# Side-chain substitutions in a minibinder against a VOC family protein

The target is a VOC family protein from Sphingomonadaceae. Its binding site spans a helix, neighbouring strands and loops, and mixes hydrophobic side chains with charged ones.

Target sequence: MSSDEPPIGVTPILTVADSAAAAEFYKQAYGAIEVARMPANDGSRRIMHLRLVIGGSTLIVMDEFSDSASYGGGSVAPTDRNRTTVTLHLQVKDAASTWGAALDAGATIVVPMERQFWGELYGRVRDPSGHEWTIAQWMPD

Starting minibinder, 86 residues: GLEEVLEEVKKILEKYDFEIEFELISKDGKVLIVTFKKKGSKNKFSIDFNKKGNPKPLQIVFKSPDGSYEALKDLEEFEEKLEEYQ

Backbone model:
Amino acid sequence: MSSDEPPIGVTPILTVADSAAAAEFYKQAYGAIEVARMPANDGSRRIMHLRLVIGGSTLIVMDEFSDSASYGGGSVAPTDRNRTTVTLHLQVKDAASTWGAALDAGATIVVPMERQFWGELYGRVRDPSGHEWTIAQWMPD
Amino acid sequence: GLEEVLEEVKKILEKYDFEIEFELISKDGKVLIVTFKKKGSKNKFSIDFNKKGNPKPLQIVFKSPDGSYEALKDLEEFEEKLEEYQ
Repeated sequence: MSSDEPPIGVTPILTVADSAAAAEFYKQAYGAIEVARMPANDGSRRIMHLRLVIGGSTLIVMDEFSDSASYGGGSVAPTDRNRTTVTLHLQVKDAASTWGAALDAGATIVVPMERQFWGELYGRVRDPSGHEWTIAQWMPD
Repeated sequence: GLEEVLEEVKKILEKYDFEIEFELISKDGKVLIVTFKKKGSKNKFSIDFNKKGNPKPLQIVFKSPDGSYEALKDLEEFEEKLEEYQ
């Protein structure tokens, strides 16, 4: 089955220090399925494009290319001092189990998971690459 | 298991006049989440228990109504925290 045609719509691209390591985290924590991996054509071992599917949605991960105008014009991975301004919201059927898997895989707690007044079981983590995720499950009772 | 931890949490909460609003043990038995409040108050607390790999220690995270949180070593520290809110 061919997956060469990019999907219509919005697809996040996350810049990370090590796309292979990030992909392993997303596979372990979120059950991500890797569907493509394209190395940089610049003599380095960097990954220019790594495509994952999580719960039917597409996510792209790429290494830093701050030294190359060809790939992104200076995009950098988040750090403790330069936190991302984007949070990815992951809606799942079993947030408690996903939460445990994320922590096991090396995520750190930003907001501990608890049932919120609006009816969701909800928490927030920072993954080992520095990107932040809210993990939620609708539980209105 | 975390079922036994939950029963102990319930005993502690009753001792200090708190009531549970939400409790959940994950299907794989590795996560326990409890949200509670002091009777007569709108201030909500939570305490989360996460089992990390076998035989690693249980991770305990206590969250105060102001949104701050801290790791606790054991349930004795949990009781000490509840005493601070008496």

All structures and changes in binding described here come from computation, not measurement.

Initially, binder Ser26, Val31 and Asn50 rest on the target helix, while binder Phe22 and Ile33 both meet target Leu121. Binder Ser46, Asp48, Val61, Lys63 and Tyr69 line the target segment from Ile109 to Glu114. Each mutant is made from the running best and compared with it, and substitutions are carried forward only when the mutant is favored.

## 1. Positions 50 and 63

Changing binder asparagine 50 to glutamine and lysine 63 to tyrosine is strongly disfavored by the calculation. Asn50 lies against target Leu103, while Lys63 contacts target Pro112 and forms a salt bridge with Glu114. The mutant has no reliably modelled binding mode. Loss of the charge pair is a plausible cause, although the two substitutions cannot be separated here.

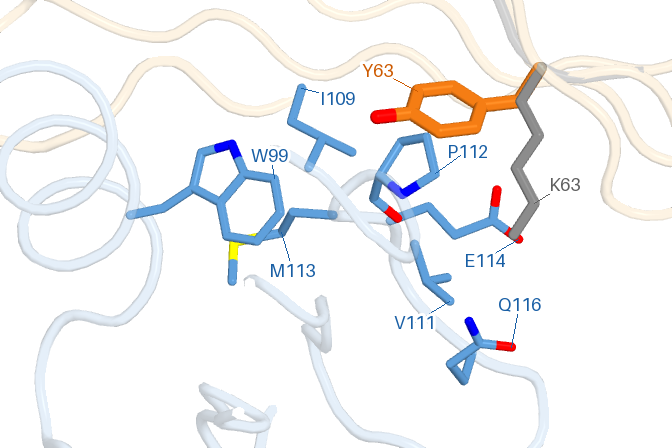
Lysine 63 (gray, old) to tyrosine (orange, new) is overlaid on the earlier pose, with target residues including Pro112 and Glu114 in blue. Only one of the repeated predictions is pictured each time, with dashes for its possible hydrogen bonds; the discussion ignores those that don't recur across predictions.

## 2. Positions 28 and 59

With aspartate 28 to tryptophan and glutamine 59 to asparagine, predicted affinity falls sharply. Asp28 only grazes target Ser97, as Gln59 does target Leu103 and Ile109. Such marginal contacts do not explain why the binder's placement becomes uncertain.

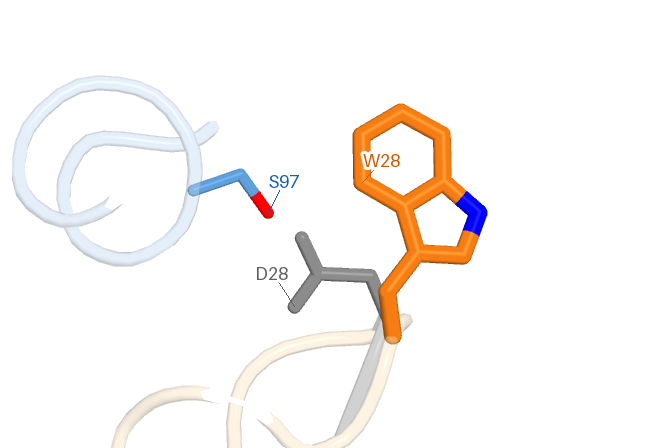
Aspartate 28 to tryptophan appears beside target Ser97.

## 3. Positions 48 and 69

The calculation disfavors aspartate 48 to tyrosine combined with tyrosine 69 to alanine. The original residues hydrogen-bond to the target backbone at Met113 and Ile109, respectively, and Tyr69 also covers target Ile109 and Pro112. No dependable complex emerges, perhaps partly because alanine cannot replace that aromatic surface.

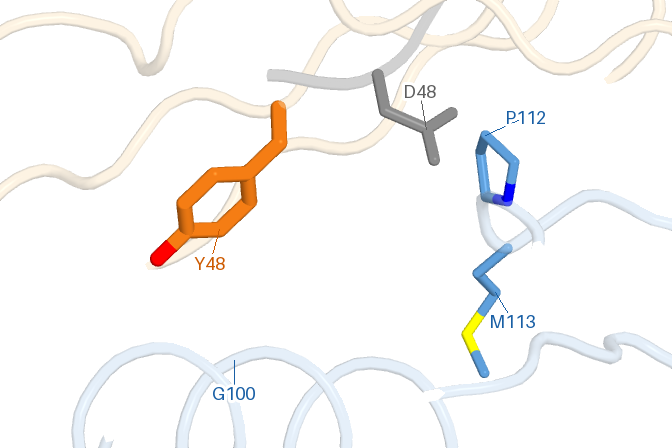
Aspartate 48 to tyrosine is overlaid on the earlier pose near target Gly100, Pro112 and Met113.

## 4. Positions 26 and 63

Serine 26 to asparagine with lysine 63 to alanine produces a large fall in predicted affinity. Ser26 sits against target Ala96, but the mutant is too uncertainly placed for new contacts to be assigned. As in mutant 1, the positive charge facing target Glu114 is gone, which casts suspicion on position 63.

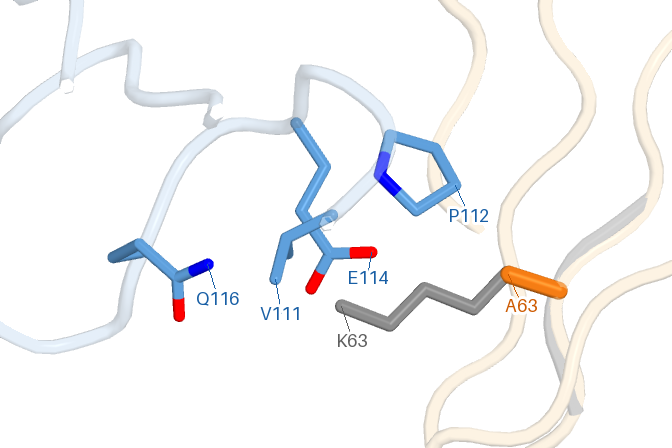
Lysine 63 to alanine is overlaid on the earlier pose near target Pro112 and Glu114.

## 5. Position 50

Asparagine 50 to histidine is strongly favored by the calculation and becomes the running best. His50 keeps the contact with target Leu103, settles against Gly100, and hydrogen-bonds to both Asp104 and the Gly100 backbone. Its flat ring with polar nitrogens seems well suited to this partly hydrophobic, partly acidic helix face. Elsewhere, binder Leu24 now meets target Met139, and binder Thr35 hydrogen-bonds to the backbone of target Arg115.

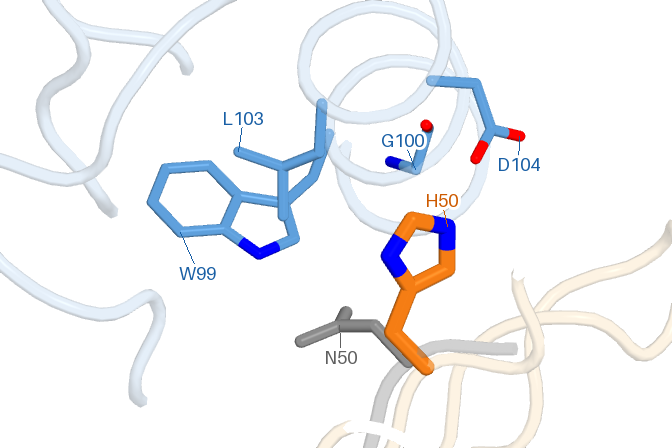
Asparagine 50 to histidine is shown with target Trp99, Gly100, Leu103 and Asp104.

## 6. Positions 31, 33 and 69

On changing valine 31 to phenylalanine, isoleucine 33 to glutamine and tyrosine 69 to arginine, predicted affinity falls steeply. Ile33 rests on target Met113 and Leu121, and Tyr69 on target Ile109 and Pro112, whereas Val31 only skims the helix. The mutant finds no convincing pose, possibly because two largely hydrophobic contacts receive strongly polar side chains.

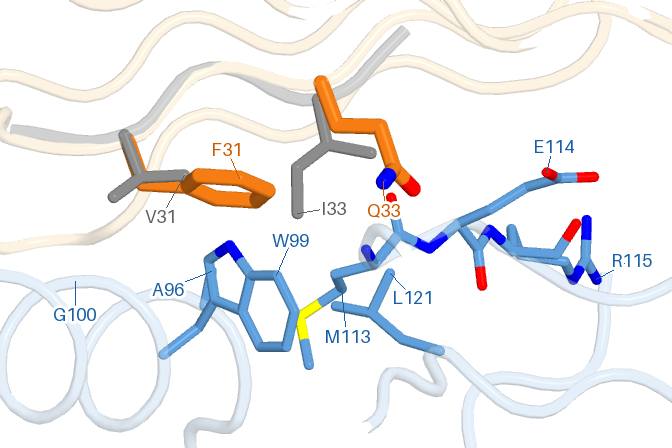
Isoleucine 33 to glutamine and valine 31 to phenylalanine are overlaid on the earlier pose near target Trp99, Met113 and Leu121.

## 7. Positions 27 and 52

Lysine 27 to arginine together with lysine 52 to glutamate is disfavored by the calculation. Arg27 stays as loosely associated with target Asp94 and Ser97 as the lysine. At position 52, a negative charge replaces a positive one near target Asp104, suggesting repulsion. Binder Thr35 also loses its hydrogen bond to the target.

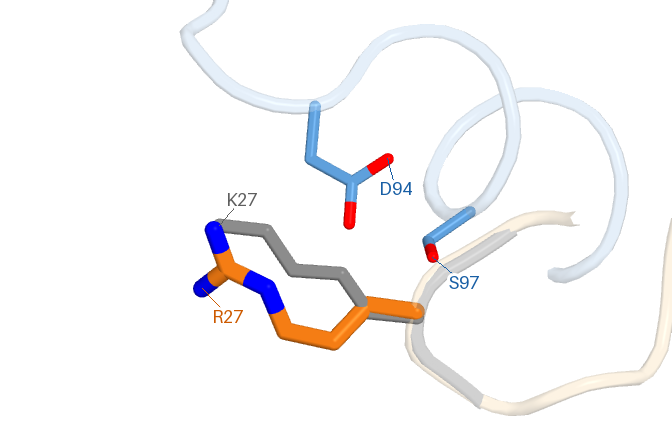
Lysine 27 to arginine appears beside target Asp94 and Ser97.

## 8. Positions 27, 31 and 35

For lysine 27 to tyrosine, valine 31 to methionine and threonine 35 to tyrosine, the fall in predicted affinity is large. Lys27 and Val31 make only glancing contacts, but Thr35 bonds to the backbone of target Arg115. A bulky ring may not fit there, though without a trustworthy model of the mutant this remains conjecture.

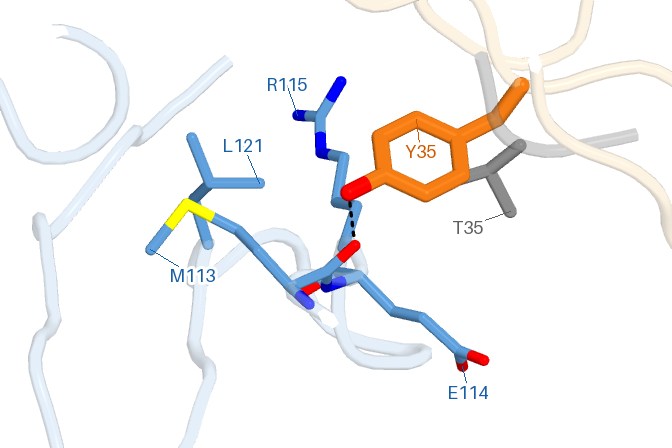
Threonine 35 to tyrosine is shown with target Met113, Glu114, Arg115 and Leu121.

## 9. Position 63

On its own, lysine 63 to tyrosine is strongly disfavored by the calculation. Lysine lays its hydrocarbon chain along target Pro112 and offers its charge to Glu114. Neutral tyrosine cannot form that salt bridge, which probably explains the loss of a well-defined pose. This substitution could by itself account for mutant 1.

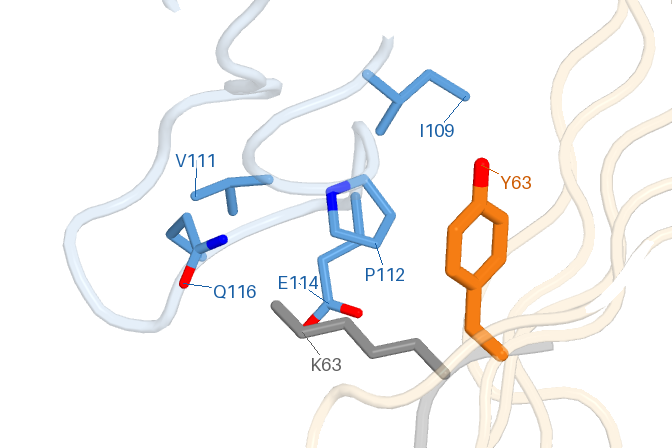
Lysine 63 to tyrosine appears among target Pro112, Glu114 and Gln116.

## 10. Positions 44, 46 and 63

Combining lysine 44 to arginine, serine 46 to tryptophan and lysine 63 to threonine makes predicted affinity fall. Thr63 still touches target Pro112 but gives up Glu114. Position 44, previously just brushing target Phe117, now supplies a salt bridge to Glu114, while Trp46 retains serine's hydrogen bond to that glutamate and reaches Pro112. Compensation appears incomplete: although binder Lys27 gains hydrogen bonds, Thr35, Asp48 and Val61 lose contacts, and Asp28 approaches the like charge of target Asp94.

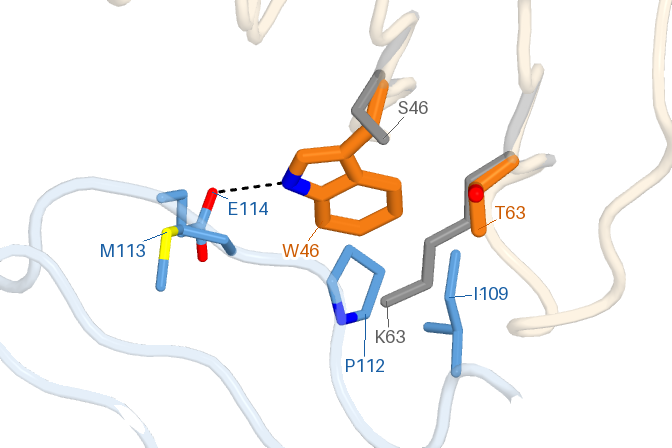
Serine 46 to tryptophan and lysine 63 to threonine appear near target Pro112 and Glu114, with the old binder overlaid on the new pose.

## 11. Position 26

Serine 26 to glutamine causes predicted affinity to fall sharply. The small loop serine fits against target Ala96 and Ser97, and the mutant cannot be placed reliably. Glutamine may be too long for this close approach to the helix.

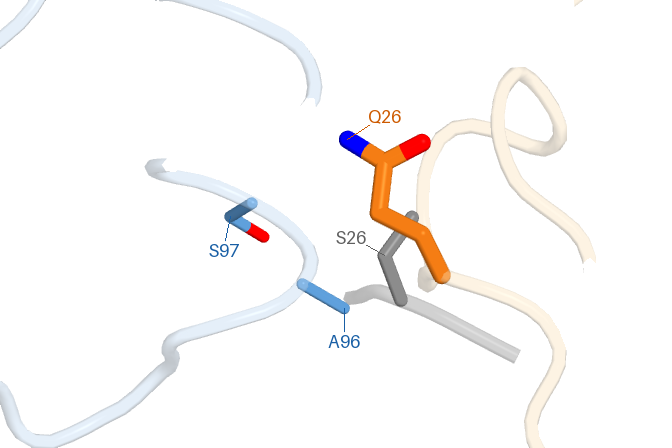
Serine 26 to glutamine is shown beside target Ala96 and Ser97.

## 12. Positions 27, 44 and 52

Lysine 27 to isoleucine, lysine 44 to histidine and lysine 52 to alanine leave predicted affinity essentially unchanged, so the running best stands. Ile27 makes firmer contact with target Asp94, His44 has no persistent partner, and Ala52 grazes target Asp104. These three peripheral lysines apparently contribute little.

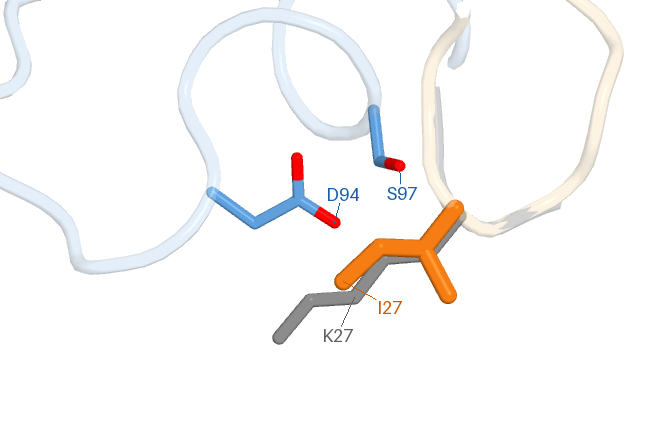
Lysine 27 to isoleucine is shown with target Asp94 and Ser97.

## 13. Positions 53 and 69

With glycine 53 to lysine and tyrosine 69 to phenylalanine, predicted affinity rises, and both enter the running best. Phe69 loses tyrosine's hydrogen bond to the target backbone but covers target Val110 as well as Ile109 and Pro112, suggesting that the ring matters more than the hydroxyl. Position 53 makes no lasting target contact before or after, although an indirect contribution is possible.

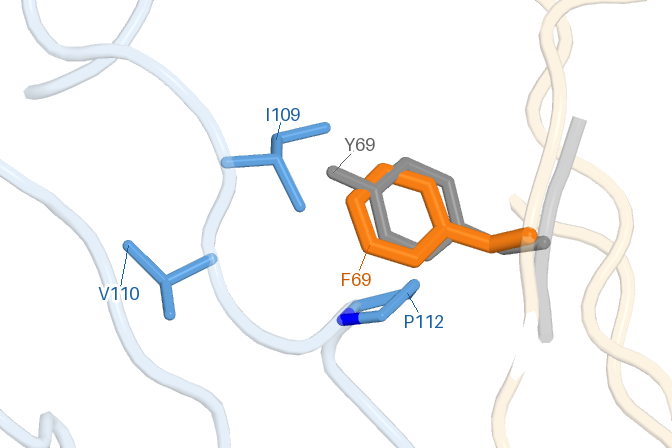
Tyrosine 69 to phenylalanine appears with target Ile109, Val110 and Pro112.

## 14. Positions 26, 35 and 48

The mutant carrying serine 26 to asparagine, threonine 35 to asparagine and aspartate 48 to methionine is favored by the calculation and becomes the running best. Asn26, one methylene shorter than glutamine, stays against target Ala96 and adds a hydrogen bond to Ser97. Asn35 preserves the bond to the target Arg115 backbone. Met48 trades a hydrogen bond for light contact with target Trp99, Leu103, Ile109 and Met113. Meanwhile, binder Ile33 reaches target Glu114, and binder His50 eases away from target Gly100.

No single substitution can take the credit, but the tolerance of Asn26 further implicates Ala63 in mutant 4.

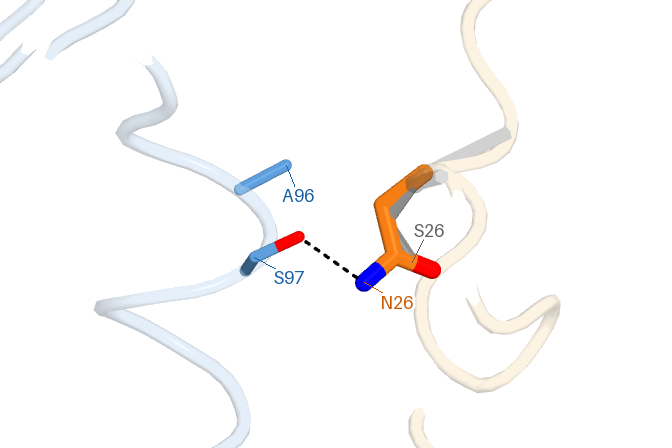
Serine 26 to asparagine is shown beside target Ala96 and Ser97.

## 15. Position 33

Isoleucine 33 to valine is about neutral in the calculation and is not carried forward. The shorter side chain keeps target Met113 and Glu114 but loses Leu121. Closer packing of binder Val31 against target Ala96 and Trp99 may offset this.

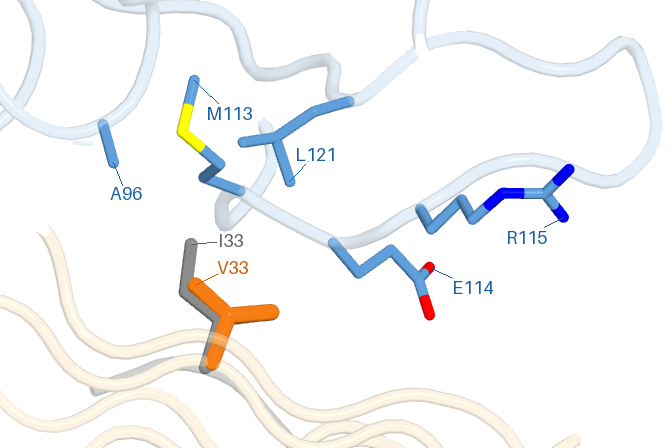
Isoleucine 33 to valine appears with target Met113, Glu114 and Leu121.

## 16. Positions 33, 61 and 69

Isoleucine 33 to asparagine, valine 61 to isoleucine and phenylalanine 69 to lysine are together strongly disfavored by the calculation. The binder shifts: Asn33 hydrogen-bonds to target Trp99 and touches Leu103, position 61 moves from target Pro112 to Ile109, and Lys69 has no stable partner. Binder Phe22 and Leu24 leave target Met139, and binder Glu21 nears the like-charged target Glu114. Removing two hydrophobic anchors probably drives the rearrangement.

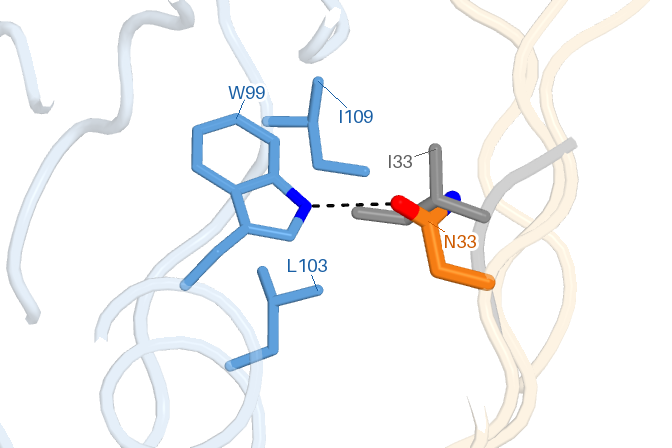
Isoleucine 33 to asparagine appears near target Trp99, Leu103 and Ile109, with the old binder overlaid on the new pose.

## The resulting design and the target's preferences

Mutant 14 is the overall best, with a confidently modelled interface and a predicted affinity far above that of the start. Its new residues are Asn26, Asn35, Met48, His50, Lys53 and Phe69.

Final sequence: GLEEVLEEVKKILEKYDFEIEFELINKDGKVLIVNFKKKGSKNKFSIMFHKKKNPKPLQIVFKSPDGSFEALKDLEEFEEKLEEYQ

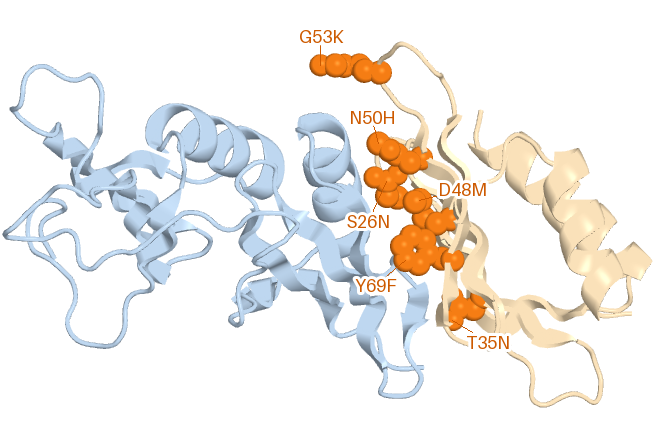
The final complex shows the target in pale blue and the binder in pale orange, with side chains that differ from the start as orange spheres.

The predictions favor a binder that combines hydrophobic packing with partners for two target carboxylates. Histidine at binder position 50, the only gain traced to a single substitution, engages target Leu103 and Asp104, while binder Lys63 and Ser46 hold target Glu114. An aromatic ring at position 69 covers target Ile109, Val110 and Pro112, and isoleucine or valine at 33 meets target Met113. Binder Phe22, Leu24 and Val61 complete the modelled packing. Compact polar residues suit position 26 (serine or asparagine) and position 35 (threonine or asparagine).

The calculations argue against removing the charge at 63 or placing glutamine at 26. Less certainly, because the evidence comes from combined substitutions, they also disfavor an acidic residue at 52, a bulky ring at 35, polar residues at 33, and small or positively charged residues at 69.